# Changing an Antibody Fv Against a MarR-Family Regulator, One Design at a Time

The target was a MarR-family transcriptional regulator from Halobacteria; proteins of this family typically bind DNA through a winged helix-turn-helix fold. The sequence used may be one domain of the protein.

Target sequence: MRKSGKWMVLLDERILELFVESDEDYMSVSEIAEHPRIPYSSQYVGQRSRKLANHGLLYAVGNGMYTLTDEGEAYLKGEYNAAENGNAEVSTSEDAGETQDEA

The binder was an antibody Fv, a heavy and a light variable domain whose CDR loops (H1 to H3 and L1 to L3) face the target. Residues are numbered sequentially along each chain as shown.

Starting design: VH: EVQLQESGPGLVKPSQSLSLTCTVTGYSITDDQWWNWLRQLPGNKLEWMGYITPSGYTYYNPSLKRRISITRDTSKNQFFLQLNSVTTEDTATYYCARLDVLETSSLDYWGQGTSVTVSS VL: DIQMTQTTSSLSASLGDRVTISCRASQDVLNVLNWYQQKPDGTVKLLIYYASSLHSGVPSRFSGSGSGTDYSLTISNLDQDDIATYFCQQNIQRTPTFGGGTKLEIK

Structure prediction before any mutation:
Amino acid sequence: MRKSGKWMVLLDERILELFVESDEDYMSVSEIAEHPRIPYSSQYVGQRSRKLANHGLLYAVGNGMYTLTDEGEAYLKGEYNAAENGNAEVSTSEDAGETQDEA
Amino acid sequence: EVQLQESGPGLVKPSQSLSLTCTVTGYSITDDQWWNWLRQLPGNKLEWMGYITPSGYTYYNPSLKRRISITRDTSKNQFFLQLNSVTTEDTATYYCARLDVLETSSLDYWGQGTSVTVSS
Amino acid sequence: DIQMTQTTSSLSASLGDRVTISCRASQDVLNVLNWYQQKPDGTVKLLIYYASSLHSGVPSRFSGSGSGTDYSLTISNLDQDDIATYFCQQNIQRTPTFGGGTKLEIK
Repeated sequence: MRKSGKWMVLLDERILELFVESDEDYMSVSEIAEHPRIPYSSQYVGQRSRKLANHGLLYAVGNGMYTLTDEGEAYLKGEYNAAENGNAEVSTSEDAGETQDEA
Repeated sequence: EVQLQESGPGLVKPSQSLSLTCTVTGYSITDDQWWNWLRQLPGNKLEWMGYITPSGYTYYNPSLKRRISITRDTSKNQFFLQLNSVTTEDTATYYCARLDVLETSSLDYWGQGTSVTVSS
Repeated sequence: DIQMTQTTSSLSASLGDRVTISCRASQDVLNVLNWYQQKPDGTVKLLIYYASSLHSGVPSRFSGSGSGTDYSLTISNLDQDDIATYFCQQNIQRTPTFGGGTKLEIK
């Protein structure tokens, strides 16, 4: 069972899933928005991709391109709790105990 | 215009913690960009240390072995570096910088740098 | 980590010259490659992003090129203000890495 954060919306799940299904390690917002299972504008997809990167599930590499992080992959497997802001260890049971400032 | 300025002690004793402040003007640190610490070690060796995002998520260079902590005070538009258990090998010029994650994937604004010596 | 190599650590040239600084990555960085200028006083500025895109306010005599693992910075019509150390940097991975720098001096 995936452990979503209150900040997440359904589109976030669909975006992350595309990275797992893709043969490419990197995708642009345009490529994501063109996918048949993504019925949203590239502007909205871009907004959500930035949000996912700000929460550590994607990594932004410029020109609207992103890649999936270890945390993003672990989230999809139910092994990462996206409800918590933090630098979580995704493959080990290490504590995500580094202090995060609140906005 | 976006400006960053490092501040903090220039001399730290071994085994203690190094603490630095980056003060940002002209852009909110809770806006879209990511806030980084870097250092330049002897021999022109630039090393990225870590960043903090608008959501408060942090990611650190694995080489720093969890000695590093990056935090922020959004009310003062400042972010901070703490490096624990320093040795003389941590003697460097320290920089804060903004990573533009929207377009360029580059460190587009840097502080002027602050020299830190770790010495008995 | 991706290693970035600038084999030339120091370069001497005359005013008005055209110089080329090389950078090699240990693996493909997909043009996510930046160039920075560090002046003698320690000030650092972005010059080129995404291998060849000129940052706002940078003179057009700076240009970047390359792909894959091999990248170059070219400075045309060398000016006294170009005395600096130049660094390449990859940002394709979450741990960005820099080249060792190339120090440019004017004869």

The site combined a helical stretch, Arg50 to His55, with two strands and their turn, Tyr59 to Tyr66. Tyr26, Thr69 and Glu71 lay at its edges. It therefore offered aromatic surface, exposed backbone, and both positive and negative charge. In the starting pose, heavy CDR-H2 sat over target Asn54 and His55, CDR-H3 ran along the strands, and the light chain reached Tyr26, Tyr59 and Glu71.

The rankings express how good each interface was predicted to be; the structures were computed too, and no experiment stands behind either. Each design was compared with the parent, meaning the best design so far.

## Heavy Trp34 to threonine, Thr53 to glutamate, Ser55 to glutamate; light Asn91 to leucine

This design put threonine in place of heavy Trp34, glutamate in place of heavy Thr53 and Ser55, and leucine in place of light Asn91. It came out far behind in the prediction, and the parent stayed. In the parent, Trp34 packed on target Ala53 and Tyr59 and hydrogen-bonded to Asn54. Thr53 and Ser55 bonded to the backbone of Asn54, and light Asn91 bonded to Tyr59. The new side chains could not be placed reliably. Losing the large aromatic Trp34 may have contributed, but the four substitutions were not separated.

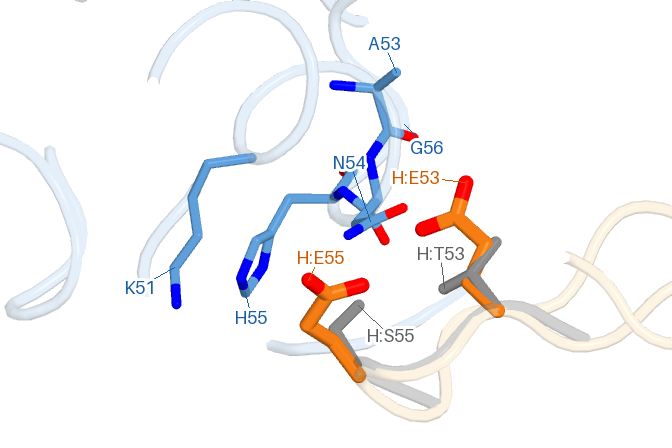
Glutamate in place of heavy Thr53 and Ser55 near target Asn54 and His55, laid onto the earlier pose, with old side chains gray, new ones orange and the target blue. Each close-up shows one of several predicted models, with close polar atoms joined by dashes; only those that persist from model to model count as bonds in the text.

## Light Ile92 to tyrosine

Tyrosine replaced light Ile92 in CDR-L3, and the substitution was predicted to be tolerated, with rank almost unchanged. The parent was kept. Ile92 had packed on target Tyr26 and Val61; Tyr92 kept only Tyr26. The pose moved, and heavy Tyr51 lost its packing on target Tyr59. An aromatic side chain probably suited Tyr26 well enough to offset the lost contacts.

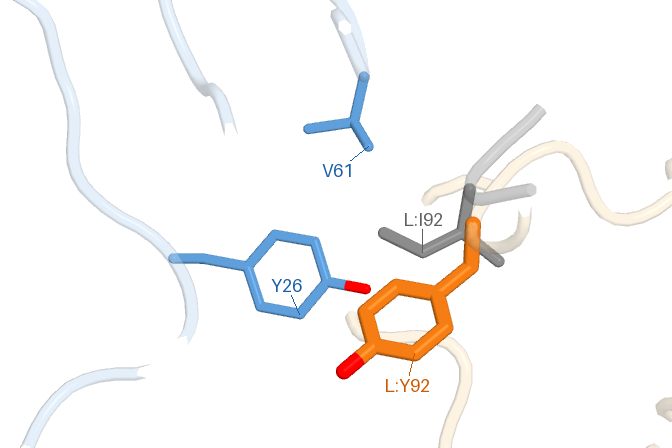
Tyrosine in place of light Ile92, beside target Tyr26 and Val61.

## Light Leu30 to arginine

With arginine in place of light Leu30 in CDR-L1, predicted affinity rose by a large margin. This design became the parent, and Arg30 was carried forward. Yet the listed contact was the same before and after: both side chains packed on target Tyr26. The contacts alone do not explain the gain. One possibility is that the positive charge suited the acidic residues just before Tyr26 in the target sequence, although no salt bridge was seen.

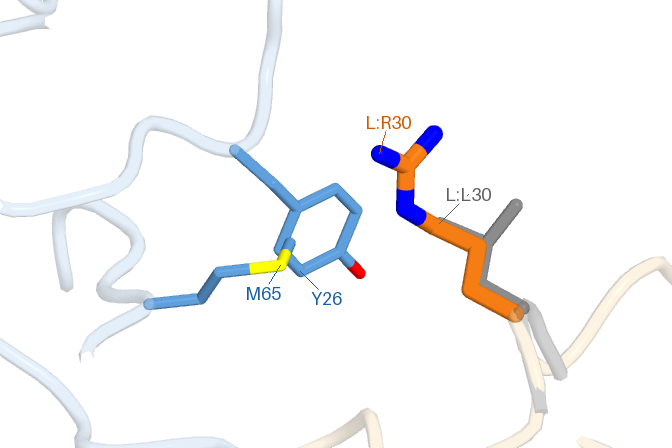
Arginine in place of light Leu30, with target Tyr26 and Met65.

## Heavy Tyr51 to proline

Proline took the place of heavy Tyr51 in CDR-H2, and the design ranked worse, so the parent stayed. Tyr51 had packed on target Tyr59, while Pro51 made no lasting contact with the target. Losing an aromatic side chain may have mattered, but that cannot be the whole account: the light Tyr92 design had lost the same contact at little predicted cost.

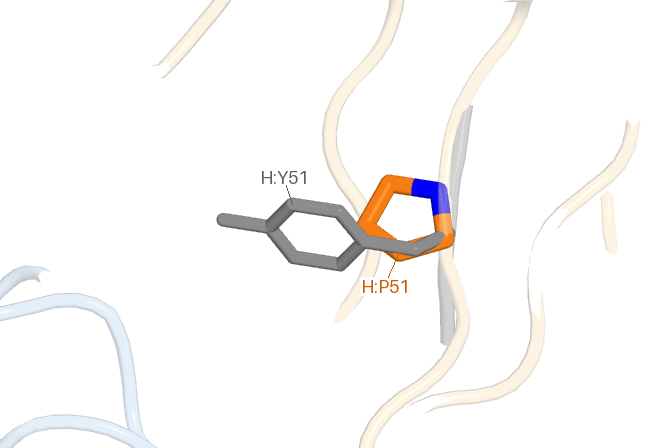
Proline in place of heavy Tyr51, with the old binder laid onto the new pose and no target residue close enough to draw.

## Heavy Leu99 to valine

Valine in place of heavy Leu99, in CDR-H3, made a poorer predicted binder, and the parent was retained. Leu99 had only grazed target Tyr59, and the smaller Val99 did not reach the target consistently. Elsewhere, heavy Ser105 gained a hydrogen bond to the backbone of Gly62, while light Ile92 lost its packing on Val61. The reduced bulk at position 99 may have disturbed the loop, though such small contact changes leave the cause uncertain.

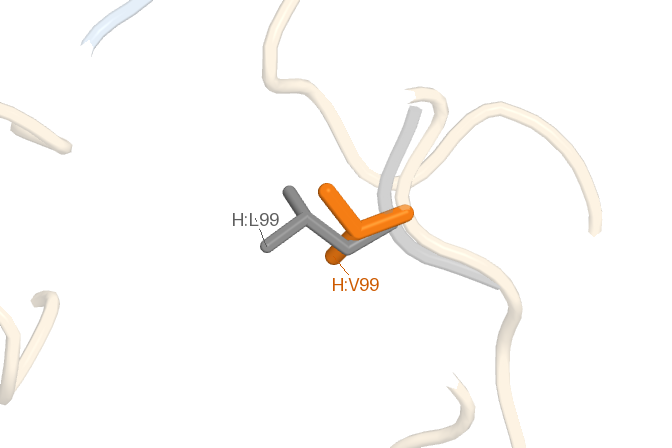
Valine in place of heavy Leu99, with the old binder laid onto the new pose and no target residue close enough to draw.

## Heavy Ser55 to tyrosine, Tyr57 to leucine, Tyr59 to arginine; light Arg30 to alanine

Here tyrosine replaced heavy Ser55, leucine replaced heavy Tyr57, arginine replaced heavy Tyr59, and alanine replaced light Arg30. Together they were predicted to be strongly damaging, and none was kept. In the parent, Ser55 bonded to the backbone of target Asn54, and Tyr57 packed on His55, Gly56 and Asn85 while hydrogen-bonding to Glu71. Heavy Tyr59 made only slight contact with Glu71, and Arg30 packed on Tyr26. The new positions were too uncertain to read. Leucine cannot replace tyrosine's hydrogen bond, which may be part of the loss.

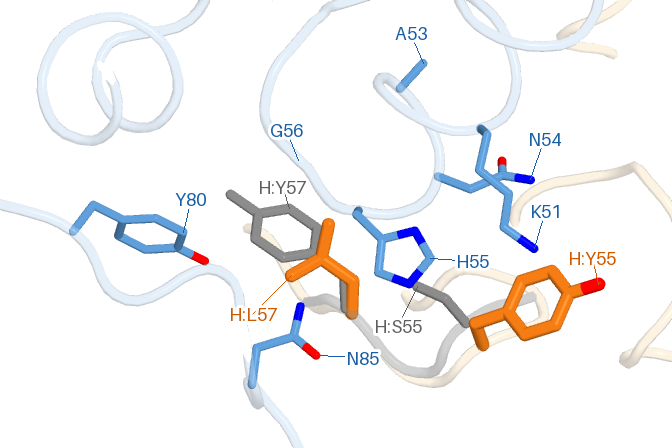
Tyrosine in place of heavy Ser55 and leucine in place of heavy Tyr57 around target Asn54, His55 and Asn85, laid onto the earlier pose.

## Light Tyr50 to leucine

Leucine in place of light Tyr50, in CDR-L2, left the predicted rank about level with the parent, which stayed in place. Both side chains packed on target Asn63, although the pose shifted. Leucine probably supplied enough nonpolar bulk to preserve this modest contact.

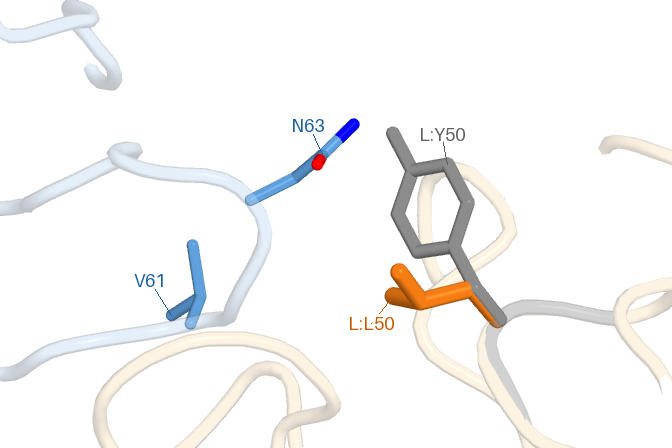
Leucine in place of light Tyr50, near target Val61 and Asn63, with the old binder laid onto the new pose.

## Heavy Tyr51 to phenylalanine, Ser55 to arginine; light Arg30 to lysine, Gln93 to serine

This design carried phenylalanine in place of heavy Tyr51, arginine in place of heavy Ser55, lysine in place of light Arg30, and serine in place of light Gln93. It ranked far worse than the parent, which was unchanged. The parent's Tyr51 packed on target Tyr59, Ser55 engaged Asn54 and His55, Arg30 packed on Tyr26, and Gln93 touched Tyr59 lightly. None of the replacements settled into a trustworthy position. Arginine's much greater size at position 55 may have been hard to fit, but no single substitution can be blamed.

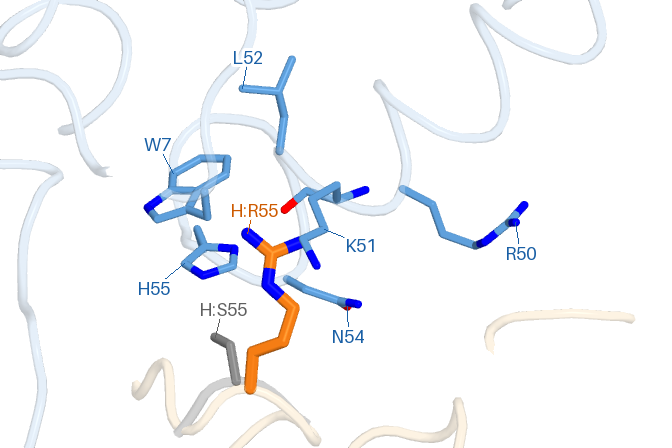
Arginine in place of heavy Ser55, near target Arg50, Asn54 and His55, laid onto the earlier pose.

## Heavy Thr53 to serine, Leu99 to aspartate, Ser105 to asparagine; light Ile92 to phenylalanine

Serine replaced heavy Thr53, aspartate replaced heavy Leu99, asparagine replaced heavy Ser105, and phenylalanine replaced light Ile92. Predicted affinity fell sharply, and the parent held. Before the change, Thr53 bonded to the backbone of target Asn54, Leu99 brushed Tyr59, Ser105 packed on Val61, and Ile92 packed on Tyr26 and Val61. Afterward, the model gave no dependable view of these residues. Their contributions remain entangled, and the contacts do not show which mattered.

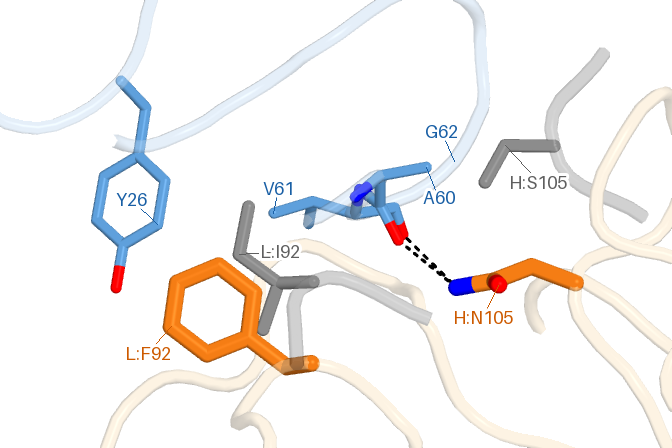
Phenylalanine in place of light Ile92 and asparagine in place of heavy Ser105, around target Tyr26, Ala60, Val61 and Gly62.

## Heavy Tyr57 to lysine, Ser105 to proline; light Ile92 to phenylalanine, Arg94 to lysine

Lysine took the place of heavy Tyr57 and light Arg94, proline that of heavy Ser105, and phenylalanine that of light Ile92. The combination was a far poorer predicted binder, and the parent remained. Tyr57 had bonded to target Glu71, and Arg94 had formed a salt bridge with the same residue while packing on Tyr59 and Thr69. Ser105 and Ile92 had packed on Val61, Ile92 also on Tyr26. The replacements had no reliable placement. Lysine preserved positive charge at position 94, so charge alone was evidently not enough to rescue the group.

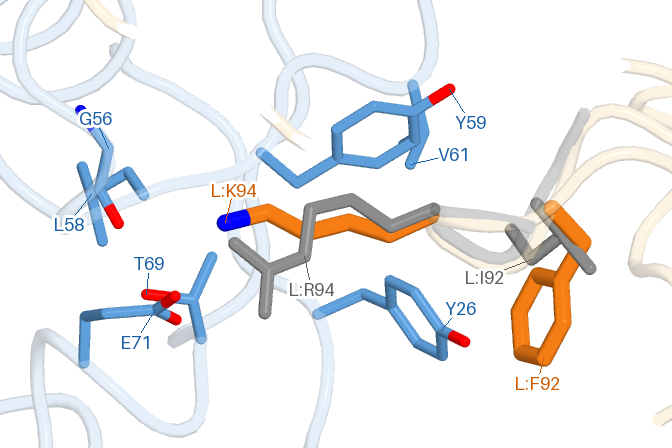
Lysine in place of light Arg94 and phenylalanine in place of light Ile92, near target Tyr26, Tyr59 and Glu71, laid onto the earlier pose.

## Heavy Leu99 to tyrosine

Tyrosine in place of heavy Leu99 was predicted to be highly damaging, and the parent was kept. The new side chain did gain a hydrogen bond to the backbone of target Ala60, where Leu99 had only brushed Tyr59. But the pose shifted. Heavy Val101 gained packing on Arg50 and Ser105 a bond to the Gly62 backbone, while Tyr51 lost Tyr59, Glu103 lost its backbone pairing with Asn63, and light Ile92 lost Val61. Tyrosine's larger size may have displaced the loop, costing more than one new bond returned.

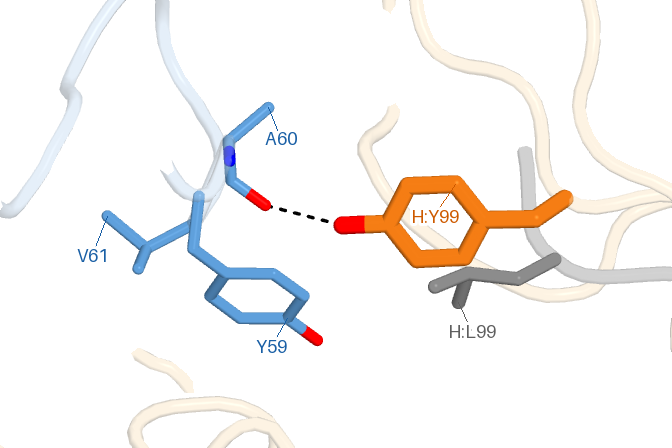
Tyrosine in place of heavy Leu99, with target Tyr59, Ala60 and Val61.

## Light Asn91 to proline

Proline in place of light Asn91, in CDR-L3, came out ahead in the prediction. The design became the parent, now carrying light Arg30 and Pro91. Asn91 had hydrogen-bonded to target Tyr59 through its side chain; Pro91 bonded to the same residue through its backbone. Heavy Tyr51 lost its packing on Tyr59. Proline's restricted backbone may have steadied the loop while preserving the link to Tyr59.

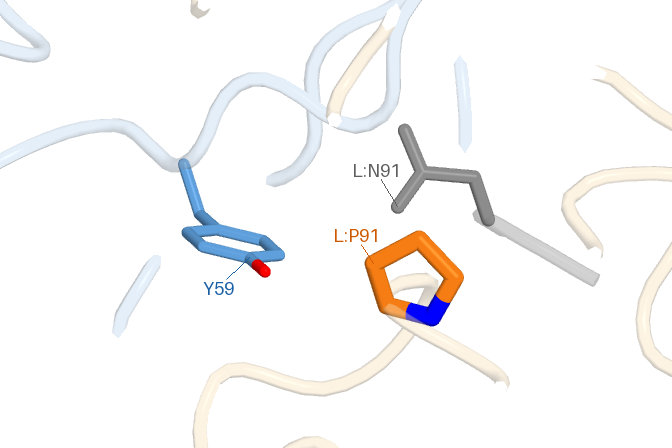
Proline in place of light Asn91, beside target Tyr59.

## Light Gln93 to lysine

Lysine replaced light Gln93, and the design ranked about the same, leaving the parent in place. Residue 93 hydrogen-bonded to target Tyr59 through its backbone both before and after, which may explain why the side chain could change so freely. Light Tyr50 lost its packing on Asn63, and Ile92 lost Val61, with little predicted effect overall.

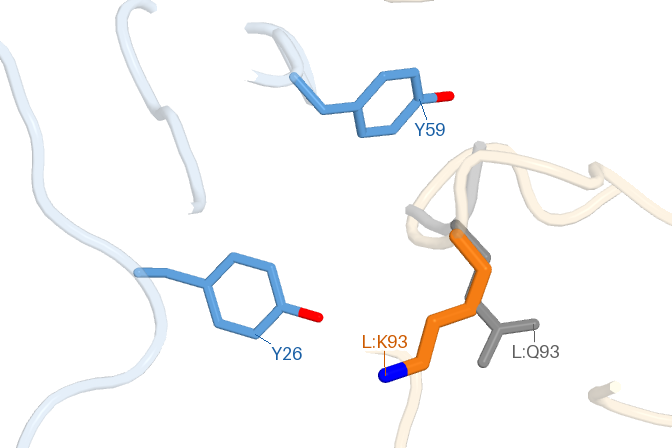
Lysine in place of light Gln93, near target Tyr26 and Tyr59.

## Heavy Ile52 to aspartate, Thr53 to isoleucine, Ser55 to asparagine, Tyr57 to valine

Four CDR-H2 substitutions were made together: aspartate for heavy Ile52, isoleucine for Thr53, asparagine for Ser55, and valine for Tyr57. The result fell far behind the parent in the prediction and was not adopted. Position 52 lacked a steady target contact throughout. Ile53 still packed on target Asn54 but lost the hydrogen bond to its backbone. Asn55 kept its own bond there and its packing on His55. Val57 touched His55 and Gly86 but lost the bond to Glu71. The pose also shifted, and light Ile92 lost Val61. Replacing polar side chains with nonpolar ones at 53 and 57 probably hurt, though their shares are unknown.

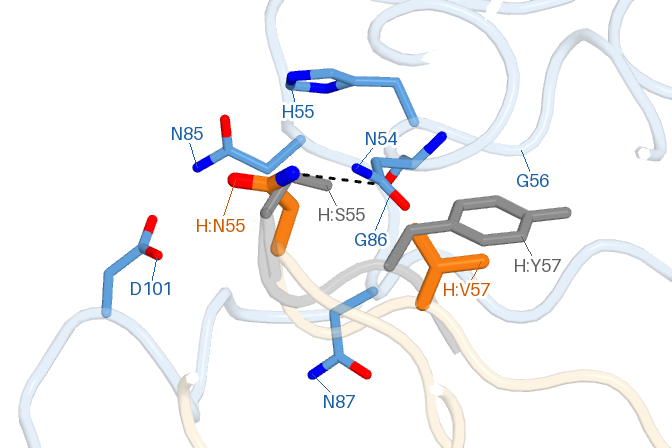
Valine in place of heavy Tyr57 and asparagine in place of heavy Ser55, around target Asn54, His55, Asn85 and Gly86.

## Heavy Ser105 to asparagine

Asparagine in place of heavy Ser105, in CDR-H3, was predicted to be tolerated, with no real change in rank, and the parent stayed. Ser105 had made only light contact with target Ala60, Val61 and Gly62. Asn105 packed on Val61 and hydrogen-bonded to the backbone of Ala60 and Val61. Its larger polar side chain evidently reached more of the strand, yet these added contacts brought no clear predicted gain.

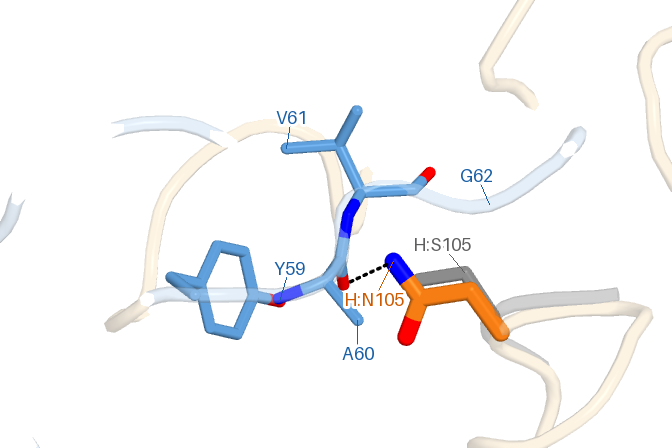
Asparagine in place of heavy Ser105, along target Ala60, Val61 and Gly62.

## Heavy Leu99 to glutamate, Leu102 to phenylalanine; light Ile92 to tyrosine, Gln93 to lysine

Glutamate replaced heavy Leu99, phenylalanine heavy Leu102, tyrosine light Ile92, and lysine light Gln93. The combined design ranked better and became the parent, with all four carried forward. Leu102 had packed only on target Arg50; Phe102 packed on Arg50, Ala53, Asn54, Ala60 and Tyr66, and paired with Asn63 backbone to backbone. Tyr92 kept Tyr26 and added a backbone hydrogen bond to it, giving up Val61. Lys93 kept its backbone bond to Tyr59, and position 99 had no steady contact before or after.

Around them, heavy Asp32 formed a salt bridge with Arg50, Val101 paired with the Gly62 backbone, and light Tyr50 bonded to the Val61 backbone. Arg30 lost its packing on Tyr26. Phenylalanine's broad aromatic surface may have helped, but the gain belongs to the set, since neither heavy substitution was tested alone.

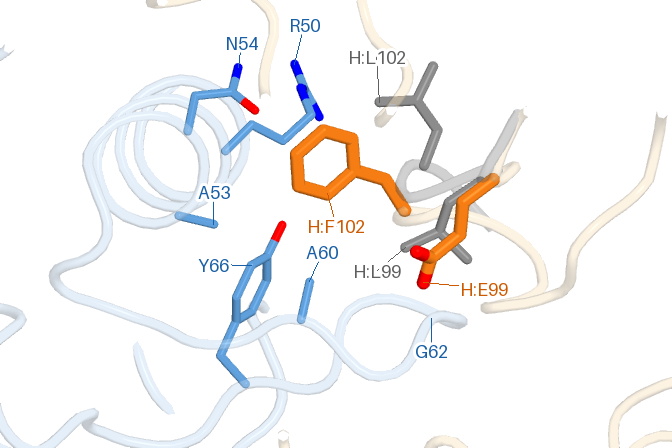
Phenylalanine in place of heavy Leu102 and glutamate in place of heavy Leu99, near target Arg50, Ala53, Asn54, Ala60 and Tyr66.

## The overall best design

The last design was the best overall and ranked far better than the start. It carried heavy Glu99 and Phe102, and light Arg30, Pro91, Tyr92 and Lys93.

Final design: VH: EVQLQESGPGLVKPSQSLSLTCTVTGYSITDDQWWNWLRQLPGNKLEWMGYITPSGYTYYNPSLKRRISITRDTSKNQFFLQLNSVTTEDTATYYCAREDVFETSSLDYWGQGTSVTVSS VL: DIQMTQTTSSLSASLGDRVTISCRASQDVRNVLNWYQQKPDGTVKLLIYYASSLHSGVPSRFSGSGSGTDYSLTISNLDQDDIATYFCQQPYKRTPTFGGGTKLEIK

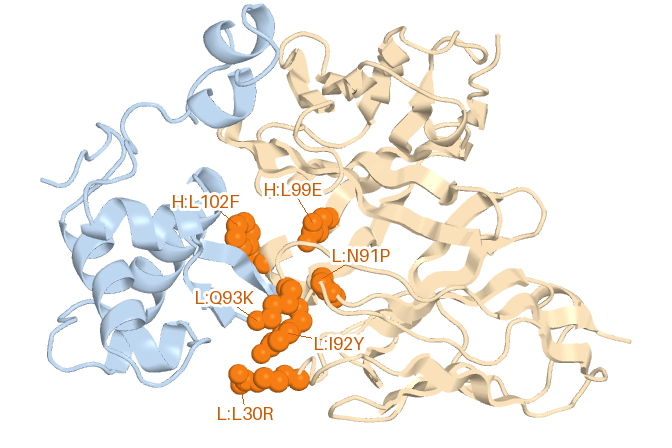
The whole final complex, with the target pale blue, the binder pale orange, and side chains that differ from the start shown as orange spheres.

## What this target wants from a binder

The predictions favored leaving the CDR-H2 contact with target Asn54 and His55 intact. Small polar side chains at heavy Thr53 and Ser55 served it, and every design that altered either ranked far worse, though always alongside other changes. The same caution applies to heavy Trp34, which supplied aromatic packing, and to heavy Tyr57 and light Arg94, which both engaged Glu71.

In CDR-H3, the predictions favored a broad aromatic side chain at 102, facing Arg50, Ala53 and Tyr66, but only as part of a group. Position 99 is best approached carefully: valine and tyrosine each did worse alone, while glutamate was accepted within the winning combination. Position 105 tolerated asparagine alone.

On the light chain, the clearest single gains were arginine at 30 and proline at 91. Tyrosine at 92 and lysine at 93 were each roughly neutral alone, so they look compatible rather than proven helpful. Leucine at 50 was also tolerated, although Tyr50 made more contacts in the final pose. Proline at heavy 51 is best avoided. More broadly, an added contact did not guarantee a better prediction, so new bonds should be weighed against shifts elsewhere in the pose.